Q: How does a binder hold on to a site where greasy helix faces, which favor burial, lie beside charged side chains that need water or a polar partner? That is the problem posed by this surface of GTP cyclohydrolase 1 from Pseudoclavibacter.

The target sequence is: MVDQVAAQQAVRSFLIAVGLDPDDDVLRDTPARVAKAATELFAGVSADPAVLFEKTIVAQSHDLVAMTGITVRSLCAHHLLPMYGTASIAYLPDERIVGLSTLPHLVDLLASRPQVQETLTAQIADALMTGIDARGVLVTLRLHQDCVSARGARQQEAESVTVAARGELREPAGQTQALAALSDLSTKGRRREV

The starting 85-residue minibinder is: GVDYKDPEAVRALLAELQREVERVYEETNDLEELKKPIRRAVREIAKYLNARDDGGPLDPLEKDALAQIFSSMVMFAEAVERLQQ

A model of the two together, with the target as the first chain:
């Protein structure tokens, strides 16, 4: 949980350091607003993803489960600029599967902190592997990063794709199956936009 | 002025402000020169947020705007550290 008083004081000190008056009419509410934003943007910093796996379901099948179109919004760890896009997750269950909402909540939890895209991708995969003792996990992230766009990439529409694969889905056949399933779901979602 | 009810106009403002802070951060070793675009960005973001009726949850664009203040804090701290070496 973000310490609101400490966060507001830190913002006030910063404003003074750059030559602004935190008490003028324009800036008076800014420290409180930044502290409020910190609560939302950093909600995942102290959170343990293991809590999301306390309510799992006994698997009826060991077949691949896939979900695409999971919204991702995070902050790049370098300069805290937004990065956003989508996540896709495929896994092979052993004894347990997760409820429909668990995968988006896992992504939101880990994304609500400063992140590096590759690390975020890996953390999602590892948490799911551990959380249900999955036979395999494959995670892809497709993100637009404002840091890349602003810093001289010159490509405002560019996206970076990262993949993390674990267990049986690291094997060539497993990766092919998982990526095909995720690609088919994304193609159907894209067609819905017409 | 910027139409704060037009999300694209606000995104363009935020992009301009961020680009200028980053450009100066990369190009200068003079903290007084870096403070100038930071002050402008902070004030413009504050004006945008003041114009919004926001007793409630922050929407994504408002969060992006406030995240730029965090970004300015990080870049300023890095510039200070860079000059002390």
């Amino acid at each position: 949980m973000v310490d609101q008083v400490a966060a507001q004081q830190a913002v006030r000190s910063f404003l003074i350091a750059v030559g602004l008056d935190p008490d003028d009419d324009v800036l008076r509410d800014t420290p409180a607003r930044v502290a409020k934003a910190a609560t939302e943007l950093f909600a995942g910093v102290s959170a343990d993803p293991a809590v999301l796996f306390e309510k799992t379901i006994v698997a009826q099948s060991h077949d691949l489960v896939a979900m695409t179109g999971i919204t991702v919004r995070s902050l790049c760890a370098h300069h805290l600029l937004p990065m956003y896009g989508t996540a896709s997750i495929a896994y092979l269950p052993d004894e347990r599967i997760v409820g429909l909402s668990t995968l988006p909540h896992l992504v939101d939890l880990l994304a609500s902190r400063p992140q590096v895209q590759e690390t975020l991708t890996a953390q999602i995969a590892d948490a799911l592997m551990t959380g249900i003792d999955a036979r395999g996990v494959l995670v892809t992230l497709r993100l637009h990063q404002d840091c890349v766009s602003a810093r001289g990439a010159r490509q405002q529409e560019a996206e970076s794709v990262t993949v993390a694969a674990r267990g049986e889905l690291r094997e060539p056949a497993g990766q092919t199956q998982a990526l095909a399933a995720l690609s088919d779901l994304s193609t159907k979602g894209r067609r819905r936009e017409v | 002025g910027v139409d704060y009810k037009d999300p694209e106009a606000v995104r363009a403002l935020l992009a301009e402000l961020q680009r200028e802070v980053e450009r100066v951060y990369e190009e200068t070793n003079d903290l007084e020169e870096l403070k100038k675009p930071i002050r402008r960005a902070v004030r413009e973001i504050a004006k945008y947020l003041n114009a919004r009726d926001d007793g409630g949850p922050l929407d994504p664009l408002e969060k992006d705007a406030l995240a730029q203040i965090f970004s300015s804090m990080v870049m300023f701290a890095e510039a200070v550290e860079r000059l002390q070496q």

A: It has to suit both kinds of chemistry. All structures and binding outcomes here are computed predictions, not measurements. Each mutant is compared with the parent, meaning the best design so far.

Q: Do E to Q at position 22 and E to P at position 26, in the binder's first helix, strengthen binding?

A: No, predicted binding about matches the parent's, so neither is kept. P26 loses a salt bridge to target R151, and Q22 remains peripheral. Binder Y25 gains a hydrogen bond to target H79, which may compensate.

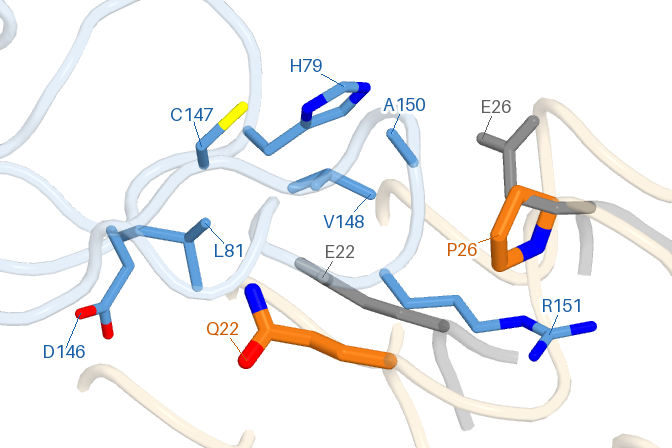
E to Q at position 22 and E to P at position 26 appear near target H79, L81 and R151, with old side chains gray, new ones orange and target residues blue. Only one of the repeated predictions is pictured each time, with dashes for its possible hydrogen bonds; the text counts only contacts that most of the models share.

Q: Do R to Y at position 43, in the second helix, and M to W at position 73, in the third, make a weaker binder?

A: Not weaker, just about equivalent in the prediction, and the parent stays. Y43 gives up a salt bridge to target D24 and lies against target V26 and L27. W73 adds target A10 to its contacts with V11 and F14, for no evident net benefit.

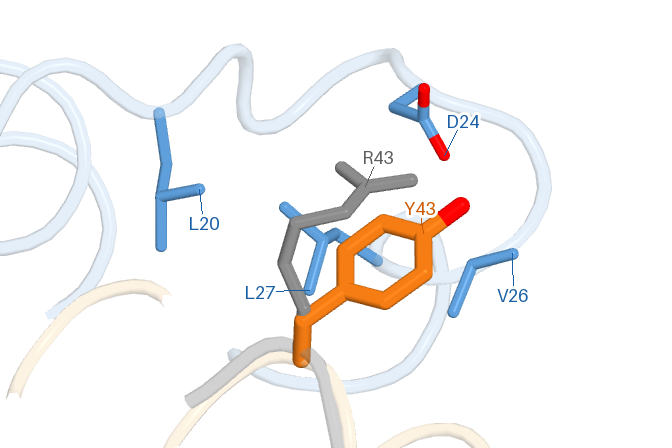
R to Y at position 43 is shown with target L20, D24, V26 and L27.

Q: Do E to A at position 22 and E to D at position 26 tighten or loosen the modelled complex?

A: Neither, so both are dropped. A22 rests against target A150, while the shorter D26 loses the bridge to target R151. That bridge looks dispensable.

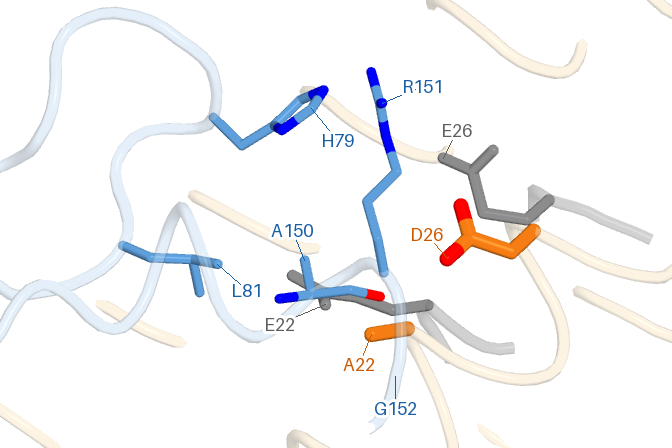
E to A at position 22 and E to D at position 26 are shown with target A150 and R151.

Q: If N to D at position 50, in the second helix, and L to F at position 66, in the third, were the only differences, would binding stay the same?

A: No, it is predicted to increase, and this mutant becomes the parent. N50 hydrogen-bonds to target R33 and the V26 backbone; D50 instead forms a salt bridge with R33, despite sitting near the target's acidic D29. F66 meets the same target R33, V34 and A37 as leucine, perhaps covering them more fully. Either substitution could be responsible.

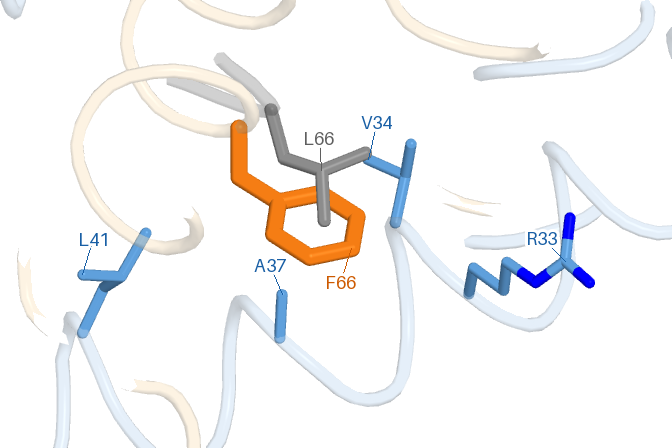
L to F at position 66 is shown with target R33, V34, A37 and L41.

Q: Do R to K at position 43 and D to N at position 50 bring stronger binding?

A: No, computed binding is about level, and the parent stands. K43 keeps arginine's contacts with target L20 and D24, and N50 recovers its hydrogen bonds. This hints that F66 matters more than D50, though it is not a clean test.

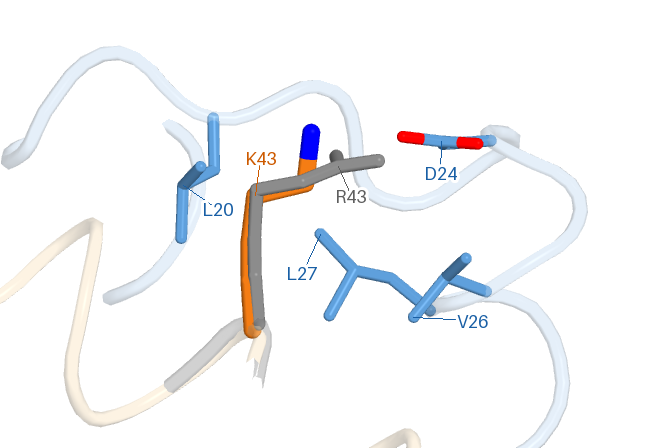
R to K at position 43 is shown with target L20 and D24.

Q: Is binding weaker with Q to K at position 18 and Y to S at position 25, both in the first helix?

A: It is predicted to be equivalent, and neither carries forward. K18 still leans on target L81 but leaves D146. The small S25 loses tyrosine's contact with target H79, apparently at little cost.

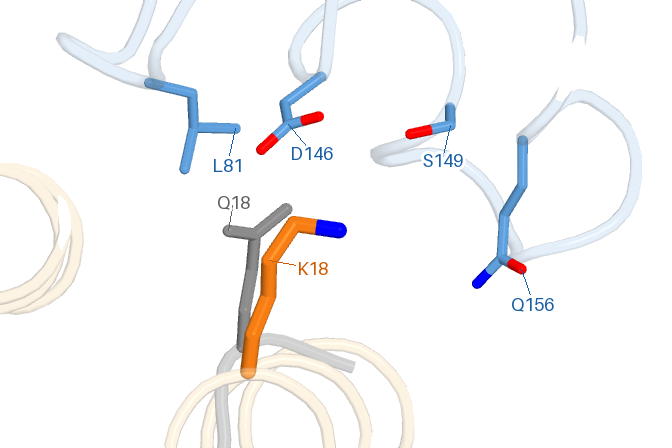
Q to K at position 18 is shown with target L81, D146 and S149.

Q: Does Q to K at position 18 with R to K at position 43 tighten or loosen the complex?

A: Neither in the model, so the parent remains. K18 touches target L81 and D146, as glutamine does. K43 stays against target L20 without bridging to D24, suggesting another expendable charge pair.

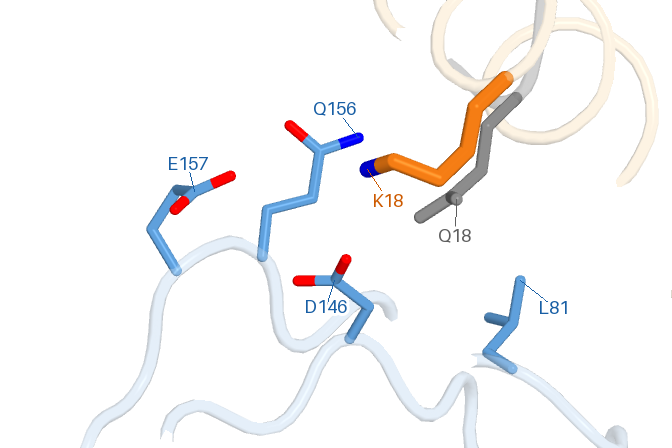
Q to K at position 18 is shown with target L81, D146 and E157.

Q: Would binding remain the same with D to N at position 50 and P to D at position 57, in the loop before the third helix?

A: Yes, it is expected to, and the parent is retained. N50 again trades the salt bridge for hydrogen bonds. D57 brings a negative charge near target E40, which proline only grazes; water around the loop may soften the repulsion.

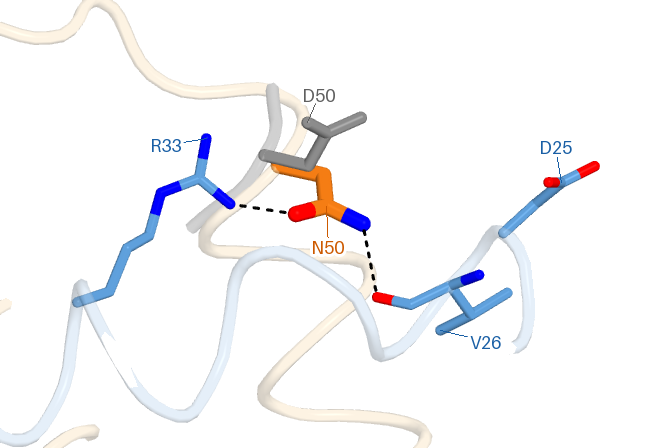
D to N at position 50 is shown with target D25, V26 and R33.

Q: Do K to P at position 63 and F to A at position 70, both in the third helix, strengthen binding?

A: No, predicted binding weakens greatly, and both are discarded. F70 nestles among target V34, A38, L41 and L80, whereas A70 scarcely reaches L80. P63 loses most of lysine's contact with target L41 and, lacking a backbone NH, may disturb the helix. An emptied hydrophobic pocket is a plausible cause, but proline may share the blame.

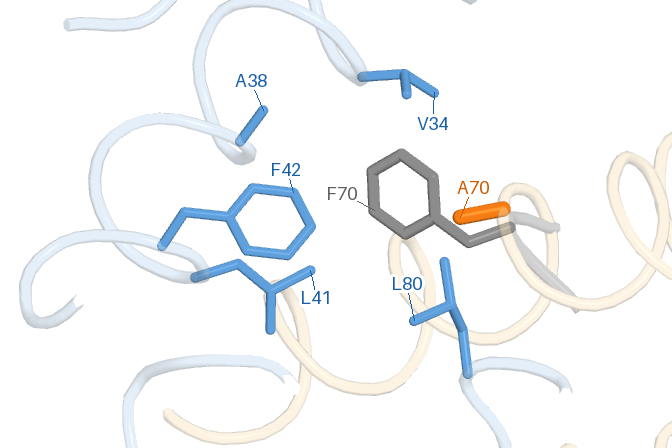
F to A at position 70 is shown with target V34, A38, L41, F42 and L80.

Q: Do P to D at position 60 and A to S at position 67, in that same helix, make a weaker binder?

A: Not weaker; stronger, in fact, by prediction, and this becomes the parent. D60 keeps proline's contact with target R73 and adds a salt bridge to it. S67 still sits against target P82, while its hydroxyl hydrogen-bonds to the target's L80 backbone. Both supply a polar partner, and their contributions cannot be separated.

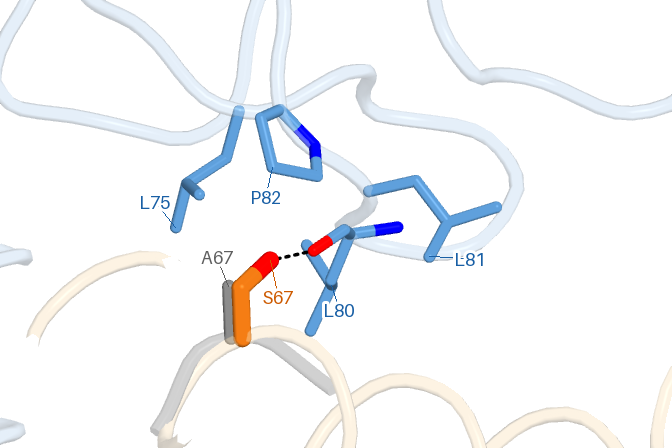
A to S at position 67 is shown with target L75, L80, L81 and P82.

Q: Do E to L at position 22 and F to L at position 70 tighten or loosen the complex?

A: Neither; modelled binding is essentially unchanged, as is the parent. L22 settles against target L81 and A150. L70 keeps target V34 and F42 but loses A38, L41 and L80. Leucine may fill enough of the pocket, or L22 may offset a loss.

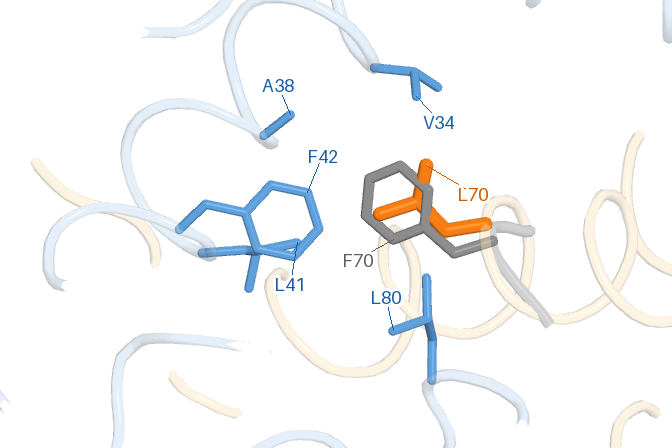
F to L at position 70 is shown with target V34, A38, L41, F42 and L80.

Q: With only E to L at position 22 and K to R at position 63, would binding stay the same?

A: Yes, roughly, in the prediction, so neither is adopted. R63 lies on target L41 just as lysine does, and L22 meets target A150 and R151 without apparent reward.

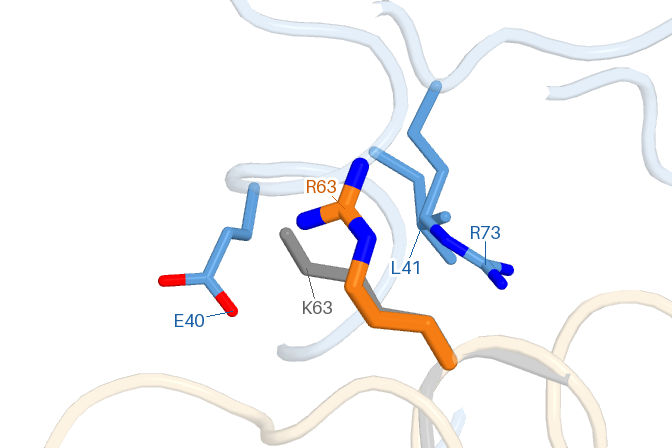
K to R at position 63 is shown with target E40, L41 and R73.

Q: Do Q to R at position 18 and E to L at position 22 give stronger binding?

A: No, computed binding is comparable, and the parent stays. R18 adds a salt bridge to target D146 and contact with A150, while L22 again touches target A150 and R151. The contacts do not explain why these additions bring no gain.

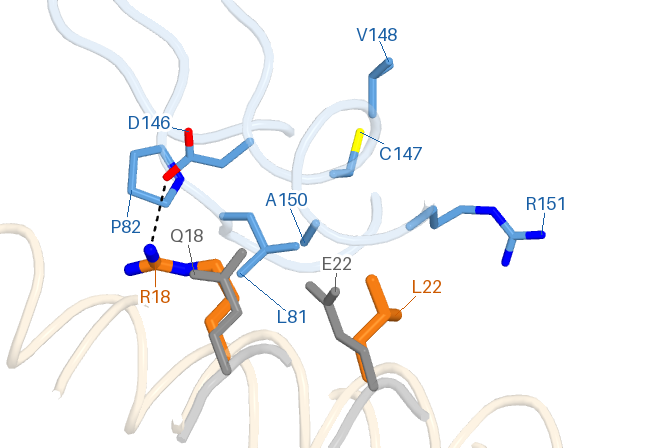
Q to R at position 18 and E to L at position 22 are shown with target L81, D146, A150 and R151.

Q: Is the binder weaker with Q to H at position 18 and, in the second helix, L to Y at position 49?

A: Yes, it is predicted to be weaker, and both are set aside. H18 keeps the contact with target L81, and Y49 presses on target R33, which leucine only brushes. Binder F76 loses touch with target A17, but the contacts offer no clear cause.

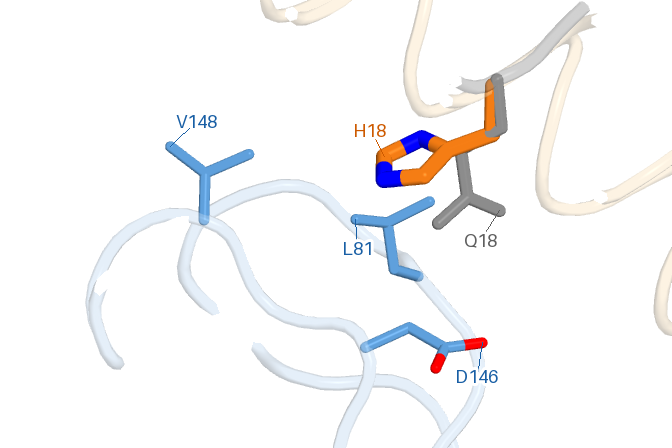
Q to H at position 18 is shown with target L81, D146 and V148.

Q: Do F to H at position 66 and M to L at position 75, in the third helix, tighten or loosen the complex?

A: They loosen the modelled complex sharply, so the parent is kept. H66 leaves target R33 and V34, touching A37 and L41, and L75 loses methionine's hold on target H79. Binder I38 also parts from target F14. The smaller, more polar histidine probably suits this patch poorly, although either substitution could account for the loss.

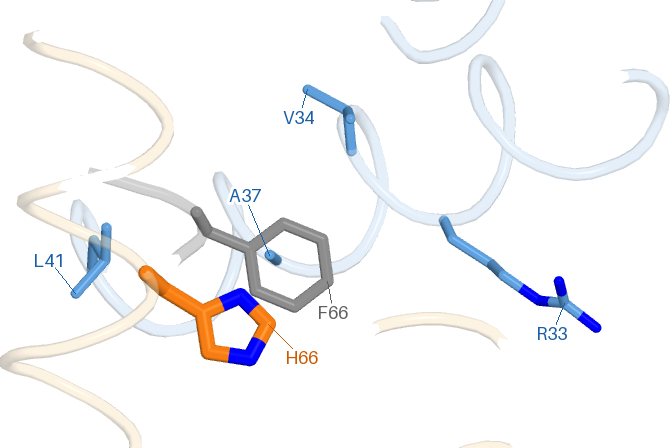
F to H at position 66 is shown with target R33, V34, A37 and L41.

Q: Which design comes out best overall?

A: The one combining N to D at position 50, P to D at position 60, L to F at position 66 and A to S at position 67. It is predicted to bind better than the starting design, with a confidently modelled interface.

Its sequence is: GVDYKDPEAVRALLAELQREVERVYEETNDLEELKKPIRRAVREIAKYLDARDDGGPLDDLEKDAFSQIFSSMVMFAEAVERLQQ

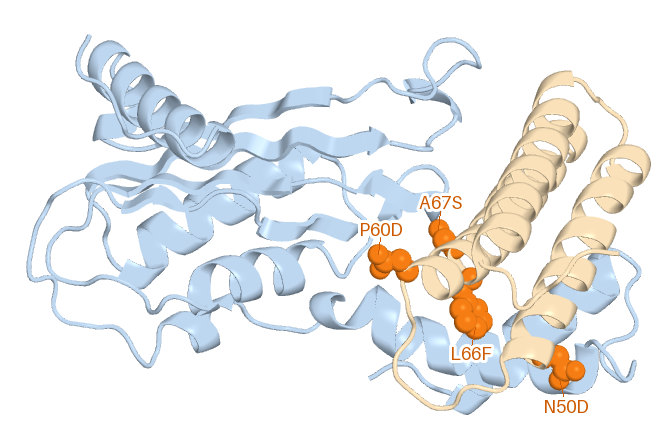
The final complex shows the target in pale blue and the binder in pale orange, with side chains that differ from the start as orange spheres.

Q: What does this target want from a binder?

A: The predictions favor large hydrophobic side chains at binder positions 66 and 70, against the target helix bearing V34, A37 and L41. Phenylalanine serves at both, and leucine appears tolerable at 70. Binder I38, V42, M73 and F76 cover the target's F14, V18 and L20 patch, while V74 and M75 meet target H79, though none is tested alone.

Around that core, the favored design pairs binder D60 and D64 with target R73, and S67 with the target's L80 backbone. Position 50 seems to accept aspartate or asparagine opposite target R33. Extra contacts from the first helix, or a salt bridge from position 43, seem to matter little.

The predictions disfavor three pairs of substitutions: alanine at 70 with proline at 63, histidine at 66 with leucine at 75 and, less severely, histidine at 18 with tyrosine at 49. The likely lesson is to keep the third helix intact, its central contacts bulky and nonpolar, and its polar groups matched to partners on the target.